# Nanobody variants against a methyltransferase DNA-binding domain

Target sequence: MALIQTFNRKDVGKLNKRERIWQAVSRIPRGKVATYGQVARLAGLPGYARYVGYTMKMLPSGSKMPWFRVVNSQGQLSFPKHSEQYRAQQEKLEAEGVVFSEGKFCLQAYQWVID

Starting nanobody (VHH) sequence: EVQLVESGGGLVQPGGSLRLSCAASGRTFGIIYEAWYRQAPGKGRELVAGIYSDGDTAYADSVKGRFTISRDNAKNTLYLQMNSLRPEDTAVYYCVALEKDPSDPEGDLDGEFDYWGQGTLVTVSS

Structure prediction before any mutation:
Amino acid sequence: MALIQTFNRKDVGKLNKRERIWQAVSRIPRGKVATYGQVARLAGLPGYARYVGYTMKMLPSGSKMPWFRVVNSQGQLSFPKHSEQYRAQQEKLEAEGVVFSEGKFCLQAYQWVID
Amino acid sequence: EVQLVESGGGLVQPGGSLRLSCAASGRTFGIIYEAWYRQAPGKGRELVAGIYSDGDTAYADSVKGRFTISRDNAKNTLYLQMNSLRPEDTAVYYCVALEKDPSDPEGDLDGEFDYWGQGTLVTVSS
Repeated sequence: MALIQTFNRKDVGKLNKRERIWQAVSRIPRGKVATYGQVARLAGLPGYARYVGYTMKMLPSGSKMPWFRVVNSQGQLSFPKHSEQYRAQQEKLEAEGVVFSEGKFCLQAYQWVID
Repeated sequence: EVQLVESGGGLVQPGGSLRLSCAASGRTFGIIYEAWYRQAPGKGRELVAGIYSDGDTAYADSVKGRFTISRDNAKNTLYLQMNSLRPEDTAVYYCVALEKDPSDPEGDLDGEFDYWGQGTLVTVSS
């Protein structure tokens, strides 16, 4: 199932906000992370960092979007610590080489640097 | 200075329907996301359905196919149509809204919604 909508430029010549966020997130390399604010800025949506967070929480079931590479600016995951979503995100990041200590990781070591 | 007022809750039998309304007033032009949350007795709040400023919608798996979120822009009112209600849908339902926040560029401030209604009780019981 396609997880990214293709857009007809004739509709408005623009992607909607969710699609711009999805496109930005899809660019985060394996083994790297981006903050919610970084994703918002890359999507052209300054001030929308919390909106990015809600967008990631409501992805379709079975999405292959690398939602797990989006983290907060404190080097922490934003889901409740005992939730299944927290466990899933941490496991996926660890599989990509991110090292957690006491629920945190070094953001400087893993943050995607663009240009 | 946005106020959200819910209505439409009540007692309904399993299999029944209700429509919740959330009237918004004040300076609503900065609202970028609206949603319904619910909280059952003794449980945490959970997202039920959300609607984005561009009209896209999203639903919790537990309500897909039964609940529909919609918005009437002329009346500045958010709706939740709830069909095929089950006892496990019993909860206080809250309307919430999120404002664009340029002052928090990383989204690290408290992640709670900016505006909450007072809640409306839905009881599904025979």

The target is a gammaproteobacterial protein containing a methylated-DNA-[protein]-cysteine S-methyltransferase DNA-binding domain. Helices at the site present basic residues (K17, R18, R41, R50, K57) alongside Y51, Y54 and M58, while loops contribute residues such as N16, T35, Y48 and S73.

All structures here, and the effect of every change, are computed by a model rather than measured. Numbering is sequential along each chain and follows no antibody scheme. Each candidate alters the parent sequence, meaning the best binder design so far.

## 1. S53→T and E99→V

The starting binder has no reliable placement on the target, so its contacts are unknown. What happens when S53→T adds a methyl group in CDR2 and E99→V removes a charge in CDR3?

Predicted binding is about the same, and the parent sequence stays. The model cannot place this candidate either, leaving no contacts to interpret.

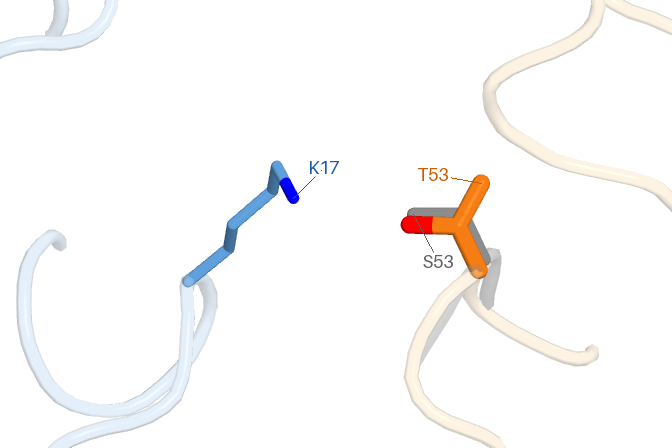
Binder change S53→T near target K17, with the old side chain gray, the new one orange and the target blue. Only one of the repeated predictions is pictured each time, with dashes for its possible hydrogen bonds; the text counts only contacts that most of the models share.

## 2. D108→E and G111→S

In CDR3, D108→E lengthens an acidic side chain and G111→S replaces a flexible glycine. With no dependable contacts for either old residue, how does this pair fare?

It leaves predicted binding essentially unchanged and is not kept. The binder's position remains uncertain, so little can be inferred about either residue.

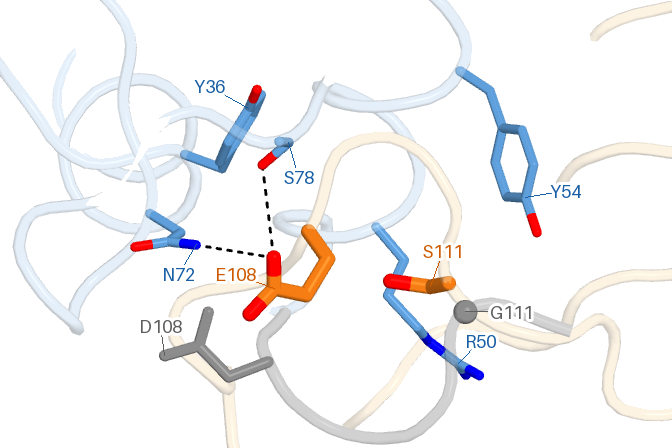
Binder changes D108→E and G111→S, with the old binder laid onto the new pose, near target Y36, R50, Y54, N72 and S78.

## 3. Y33→L

Y33→L trades an aromatic CDR1 residue, whose contacts cannot be assigned, for a smaller aliphatic one. What does the model make of it?

Predicted binding is improved, and this candidate becomes the parent sequence. The binder now has a defined position, with its L33 resting against target Y54. Leucine plausibly supplies a nonpolar surface where the bulkier tyrosine fits poorly.

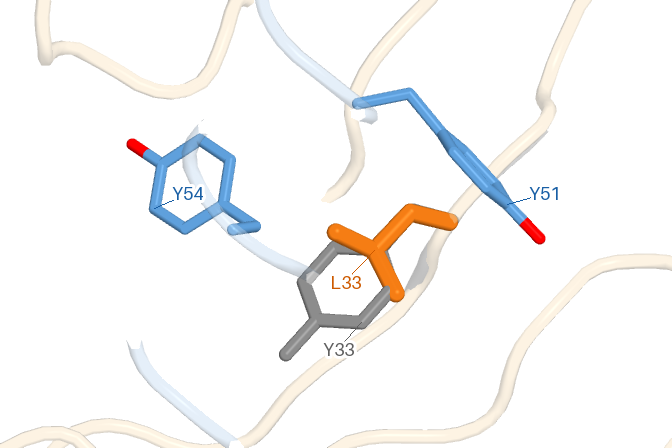
Binder change Y33→L beside target Y51 and Y54.

## 4. E106→L

Binder E106, in CDR3, forms a salt bridge with target R41, hydrogen-bonds to target T35 and the G37 backbone, and lies against target S73. What follows from E106→L?

Predicted binding is weaker, so E106 stays. The model no longer settles on a placement. Leucine can neither pair with a charge nor accept side-chain hydrogen bonds, which probably makes it a poor match for this polar patch.

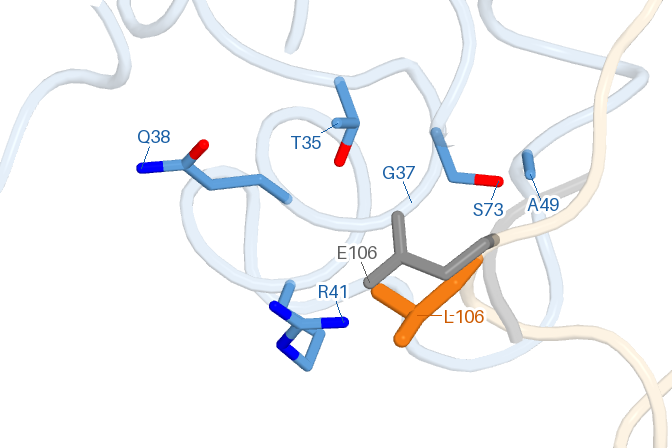
Binder change E106→L among target T35, G37, R41 and S73.

## 5. D110→E

Binder D110, in CDR3, only grazes target R50. Does D110→E, with the same charge and a longer reach, make a difference?

Predicted binding is about the same, and the change is set aside. E110 finds no lasting partner, suggesting that extra reach is of little use here. Elsewhere, binder D54 gains a hydrogen bond to the backbone of target K17, without evident benefit.

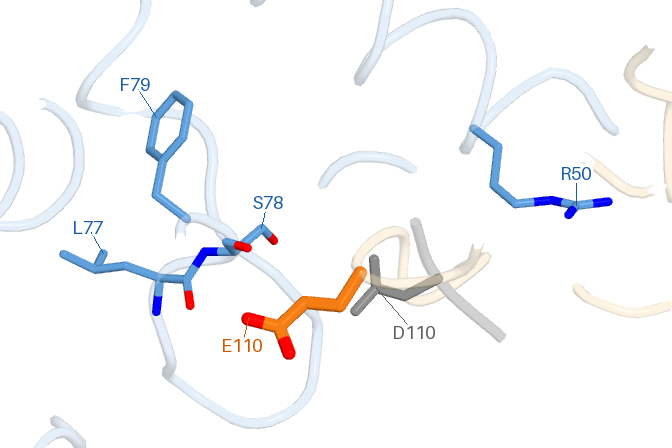
Binder change D110→E with target R50, L77, S78 and F79.

## 6. E99→D and G111→E

In CDR3, binder E99 brushes target R50, and the backbone of binder G111 hydrogen-bonds to target Y54. What comes of shortening one acid with E99→D while adding another with G111→E?

The pair is expected to help, and both changes enter the parent sequence. D99 still only brushes target R50, while the E111 backbone now hydrogen-bonds to that arginine in place of the binder's E112 backbone.

Other contacts shift too. Binder L33 reaches target Y51. Target Y54 gains contact with binder Y52 and a hydrogen bond to the binder's G50 backbone, but parts from binder L98. Binder E106 loses its bond to target G37. This resettling, or the added negative charge near a basic site, may explain the gain, though neither change can be credited alone.

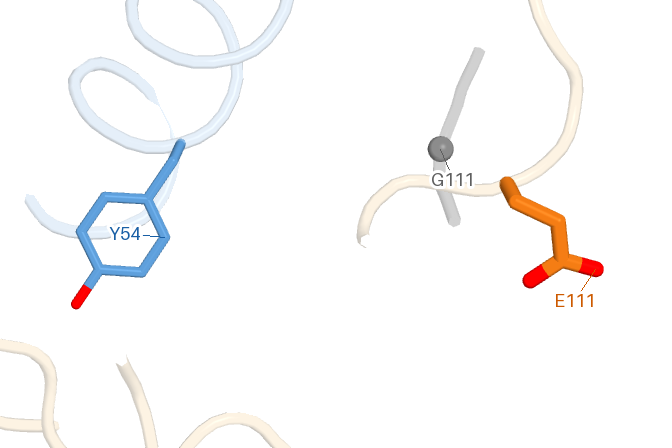
Binder change G111→E near target Y54.

## 7. Y52→R and L98→I

Binder Y52, in CDR2, lies against target R18, Y51 and Y54, and binder L98, in CDR3, against target R50 and Y51. How do Y52→R and L98→I play out together?

Predicted binding is greatly reduced, and neither is kept. No reliable complex emerges. Arginine may be repelled by target K17 and R18, and isoleucine's branch near the backbone may spoil the fit, but the two effects cannot be separated.

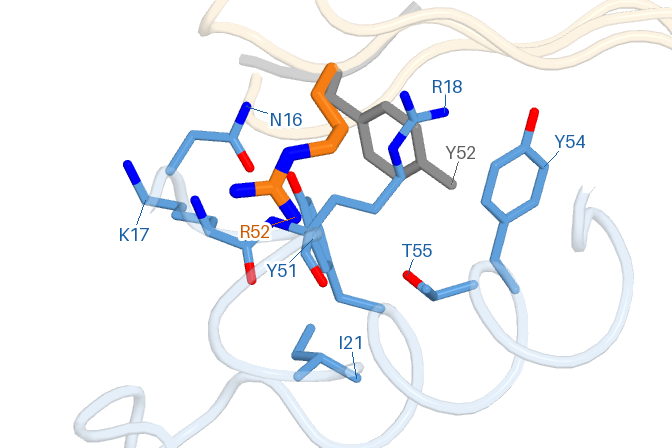
Binder change Y52→R, with the variant laid onto the earlier design's pose, near target K17, R18, Y51 and Y54.

## 8. L98→F

L98→F keeps the binder residue that meets target R50 and Y51 hydrophobic, but makes it aromatic. What is the effect?

By the model, this candidate is far less likely to bind, so L98 remains. The binder's placement becomes uncertain. Hydrophobicity alone is apparently not enough, and the broad, rigid ring probably does not fit the space leucine occupies.

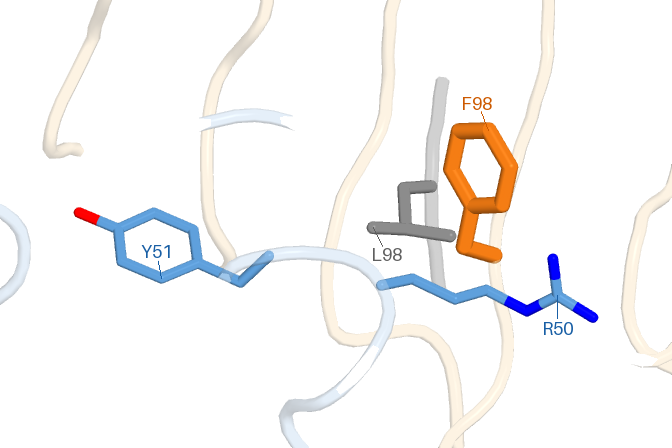
Binder change L98→F beside target R50 and Y51.

## 9. I32→Y and L98→Y

Binder I32, in CDR1, contacts target Y48 and Y51, while binder L98 contacts target R50 and Y51. What if I32→Y and L98→Y put tyrosines at both positions?

Predicted binding is much weaker, and the parent sequence stands. The model finds no dependable arrangement. Crowding at position 98 would agree with the phenylalanine result, leaving the contribution of I32→Y unknown.

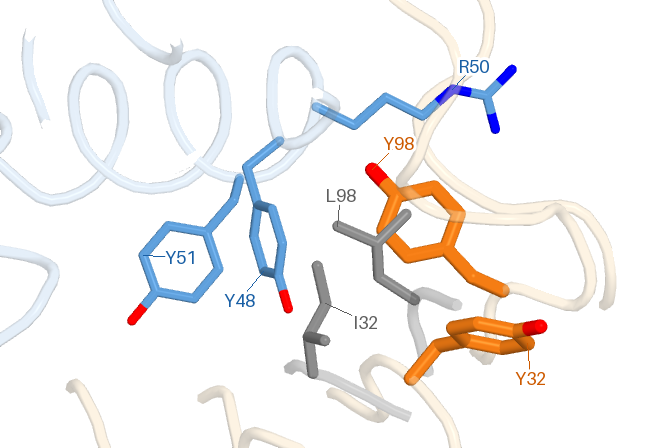
Binder changes I32→Y and L98→Y with target Y48, R50 and Y51.

## 10. L33→G and Y59→F

Binder L33 sits against target Y51 and Y54, and binder Y59, in CDR2, just reaches target M58. What results when L33→G removes a side chain and Y59→F removes a hydroxyl?

The changes are expected to hurt and are dropped. Neither new residue keeps a steady contact, and hydrogen bonds from binder G50, D54 and E111 to target Y54, K17 and R50, respectively, disappear. Losing leucine's nonpolar surface seems the likelier cause, although Y59→F may contribute.

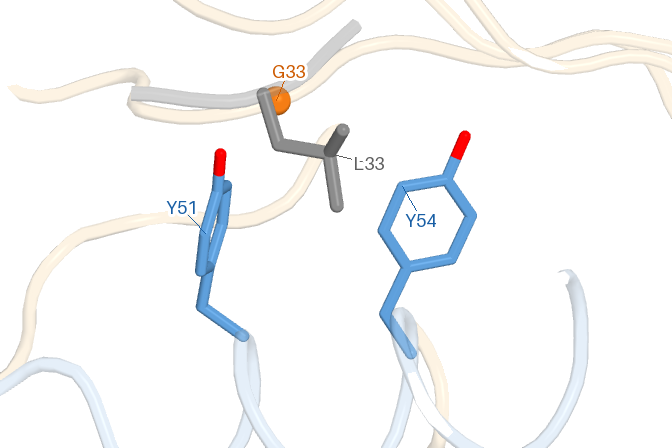
Binder change L33→G beside target Y51 and Y54.

## 11. D99→S

Binder D99 makes glancing contact with target R50. How does the small, neutral replacement D99→S compare?

Predicted binding is effectively unchanged, and the parent sequence keeps D99. Serine touches target R50 just as lightly, so a charge here seems dispensable. This hints that G111→E matters more in candidate 6, without proving it.

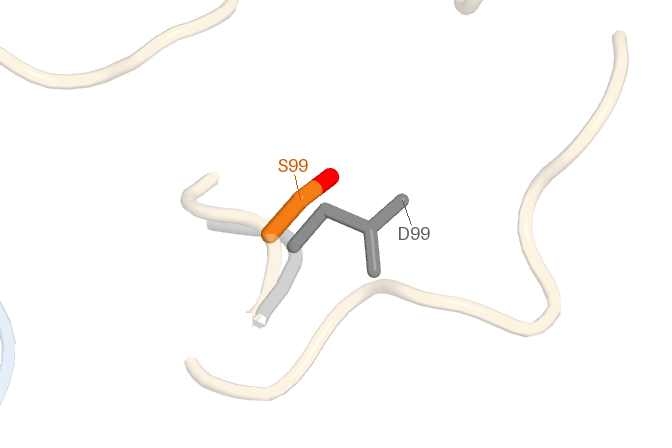
Binder change D99→S, with no target residue close enough to be drawn.

## 12. D114→V

Binder D114, in CDR3, forms a salt bridge with target R50. What happens when D114→V substitutes a nonpolar side chain of similar size?

Predicted binding is sharply reduced, and D114 is retained. The model cannot position the binder with confidence, most likely because valine cannot pair with arginine. The contrast with D99 suggests that an acid's value depends on how directly it engages its partner.

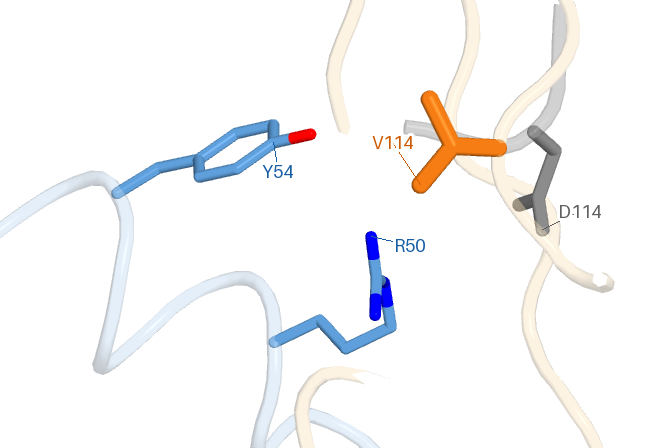
Binder change D114→V with target R50 and Y54.

## 13. S53→G

Binder S53 only skims target K17 and Y51. Does removing its side chain with S53→G matter?

Predicted binding is weaker, so serine stays. G53 has no persistent contact. Binder L33 separates from target Y51, and target Y54 loses its contact with binder L47 and its bond to binder G50, while gaining contact with binder L98. Glycine may loosen CDR2 and so disturb residues beyond its own position.

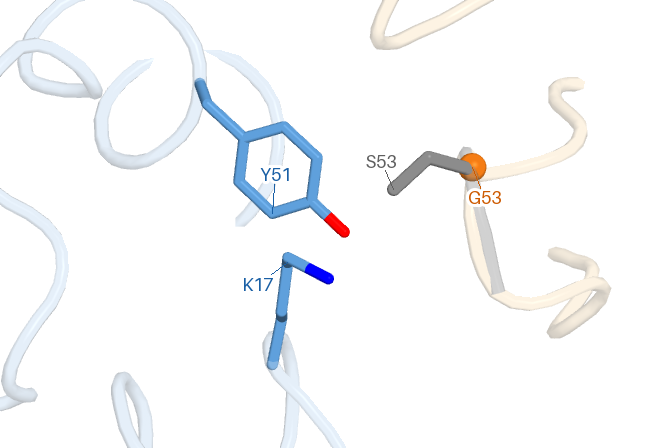
Binder change S53→G near target K17 and Y51.

## 14. E106→W

In the parent sequence, E106 hydrogen-bonds to target T35, pairs with target R41 and rests on target S73. What does the broad indole ring of E106→W do here?

It is expected to hurt severely and is not carried forward. No trustworthy placement remains. Like leucine, tryptophan gives up the carboxylate, and its extra bulk may add crowding.

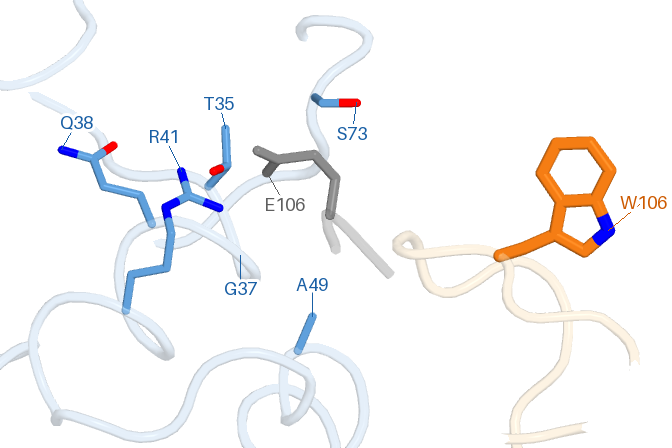
Binder change E106→W, with the variant laid onto the earlier design's pose, among target T35, G37, R41 and S73.

## 15. Y52→D

The ring of binder Y52 contacts target R18, Y51 and Y54. What happens when Y52→D exchanges it for a short acidic side chain?

Predicted binding is much stronger, and this candidate becomes the parent sequence. D52 hydrogen-bonds to target Y51 and sits against it. Binder D54 trades its bond to the backbone of target K17 for a salt bridge with that lysine, and binder A58 meets target R18. The smaller residue probably lets CDR2 settle against the target, while its charge suits the basic surroundings.

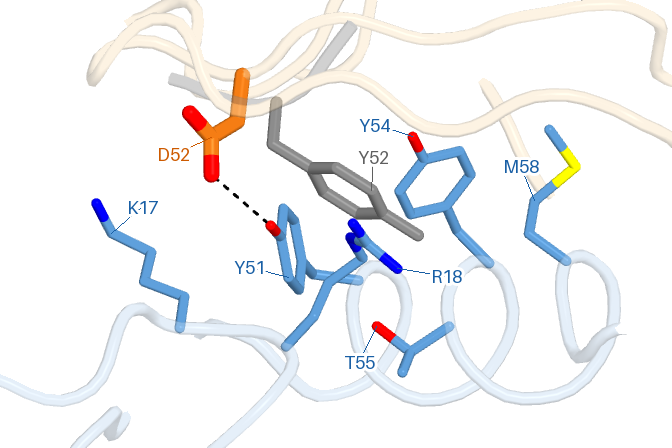
Binder change Y52→D with target K17, R18, Y51 and Y54.

## The best design and what this target wants

Candidate 15 is the best overall. It carries Y33→L, Y52→D, E99→D and G111→E, has a confidently modelled interface, and is predicted to bind far better than the start.

Final sequence: EVQLVESGGGLVQPGGSLRLSCAASGRTFGIILEAWYRQAPGKGRELVAGIDSDGDTAYADSVKGRFTISRDNAKNTLYLQMNSLRPEDTAVYYCVALDKDPSDPEGDLDEEFDYWGQGTLVTVSS

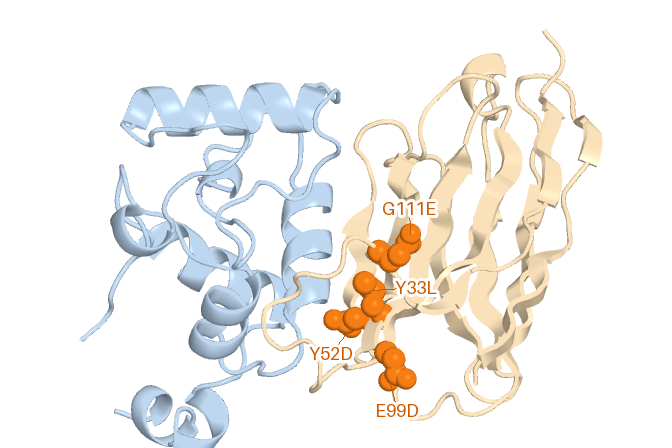
The whole final complex, with the target pale blue, the binder pale orange and the side chains that differ from the start as orange spheres.

The predictions favor medium-sized aliphatic side chains against the target's tyrosines. Binder L33 meets target Y51 and Y54, and binder L98 meets target R50 and Y51. Binder I32 and framework L47, neither tested alone, extend this surface to target Y48, Y54 and M58.

Around that center, they favor acids with direct partners: binder D52 with target Y51, binder E106 with target T35 and R41, and binder D114 with target R50. In the modelled complex, binder D54, D56, D101 and E112 also pair with target K17, R18, R50 and K57, respectively, though no candidate tests them. Binder E111 bonds through its backbone, so its side-chain needs are less clear.

On the binder, the predictions argue against aromatic rings at 98, tyrosine at 33 or 52, nonpolar replacements at 106 or 114, and glycine at 53 and probably 33. Positions 99 and 110, which hardly reach the target, tolerate the modest changes tried.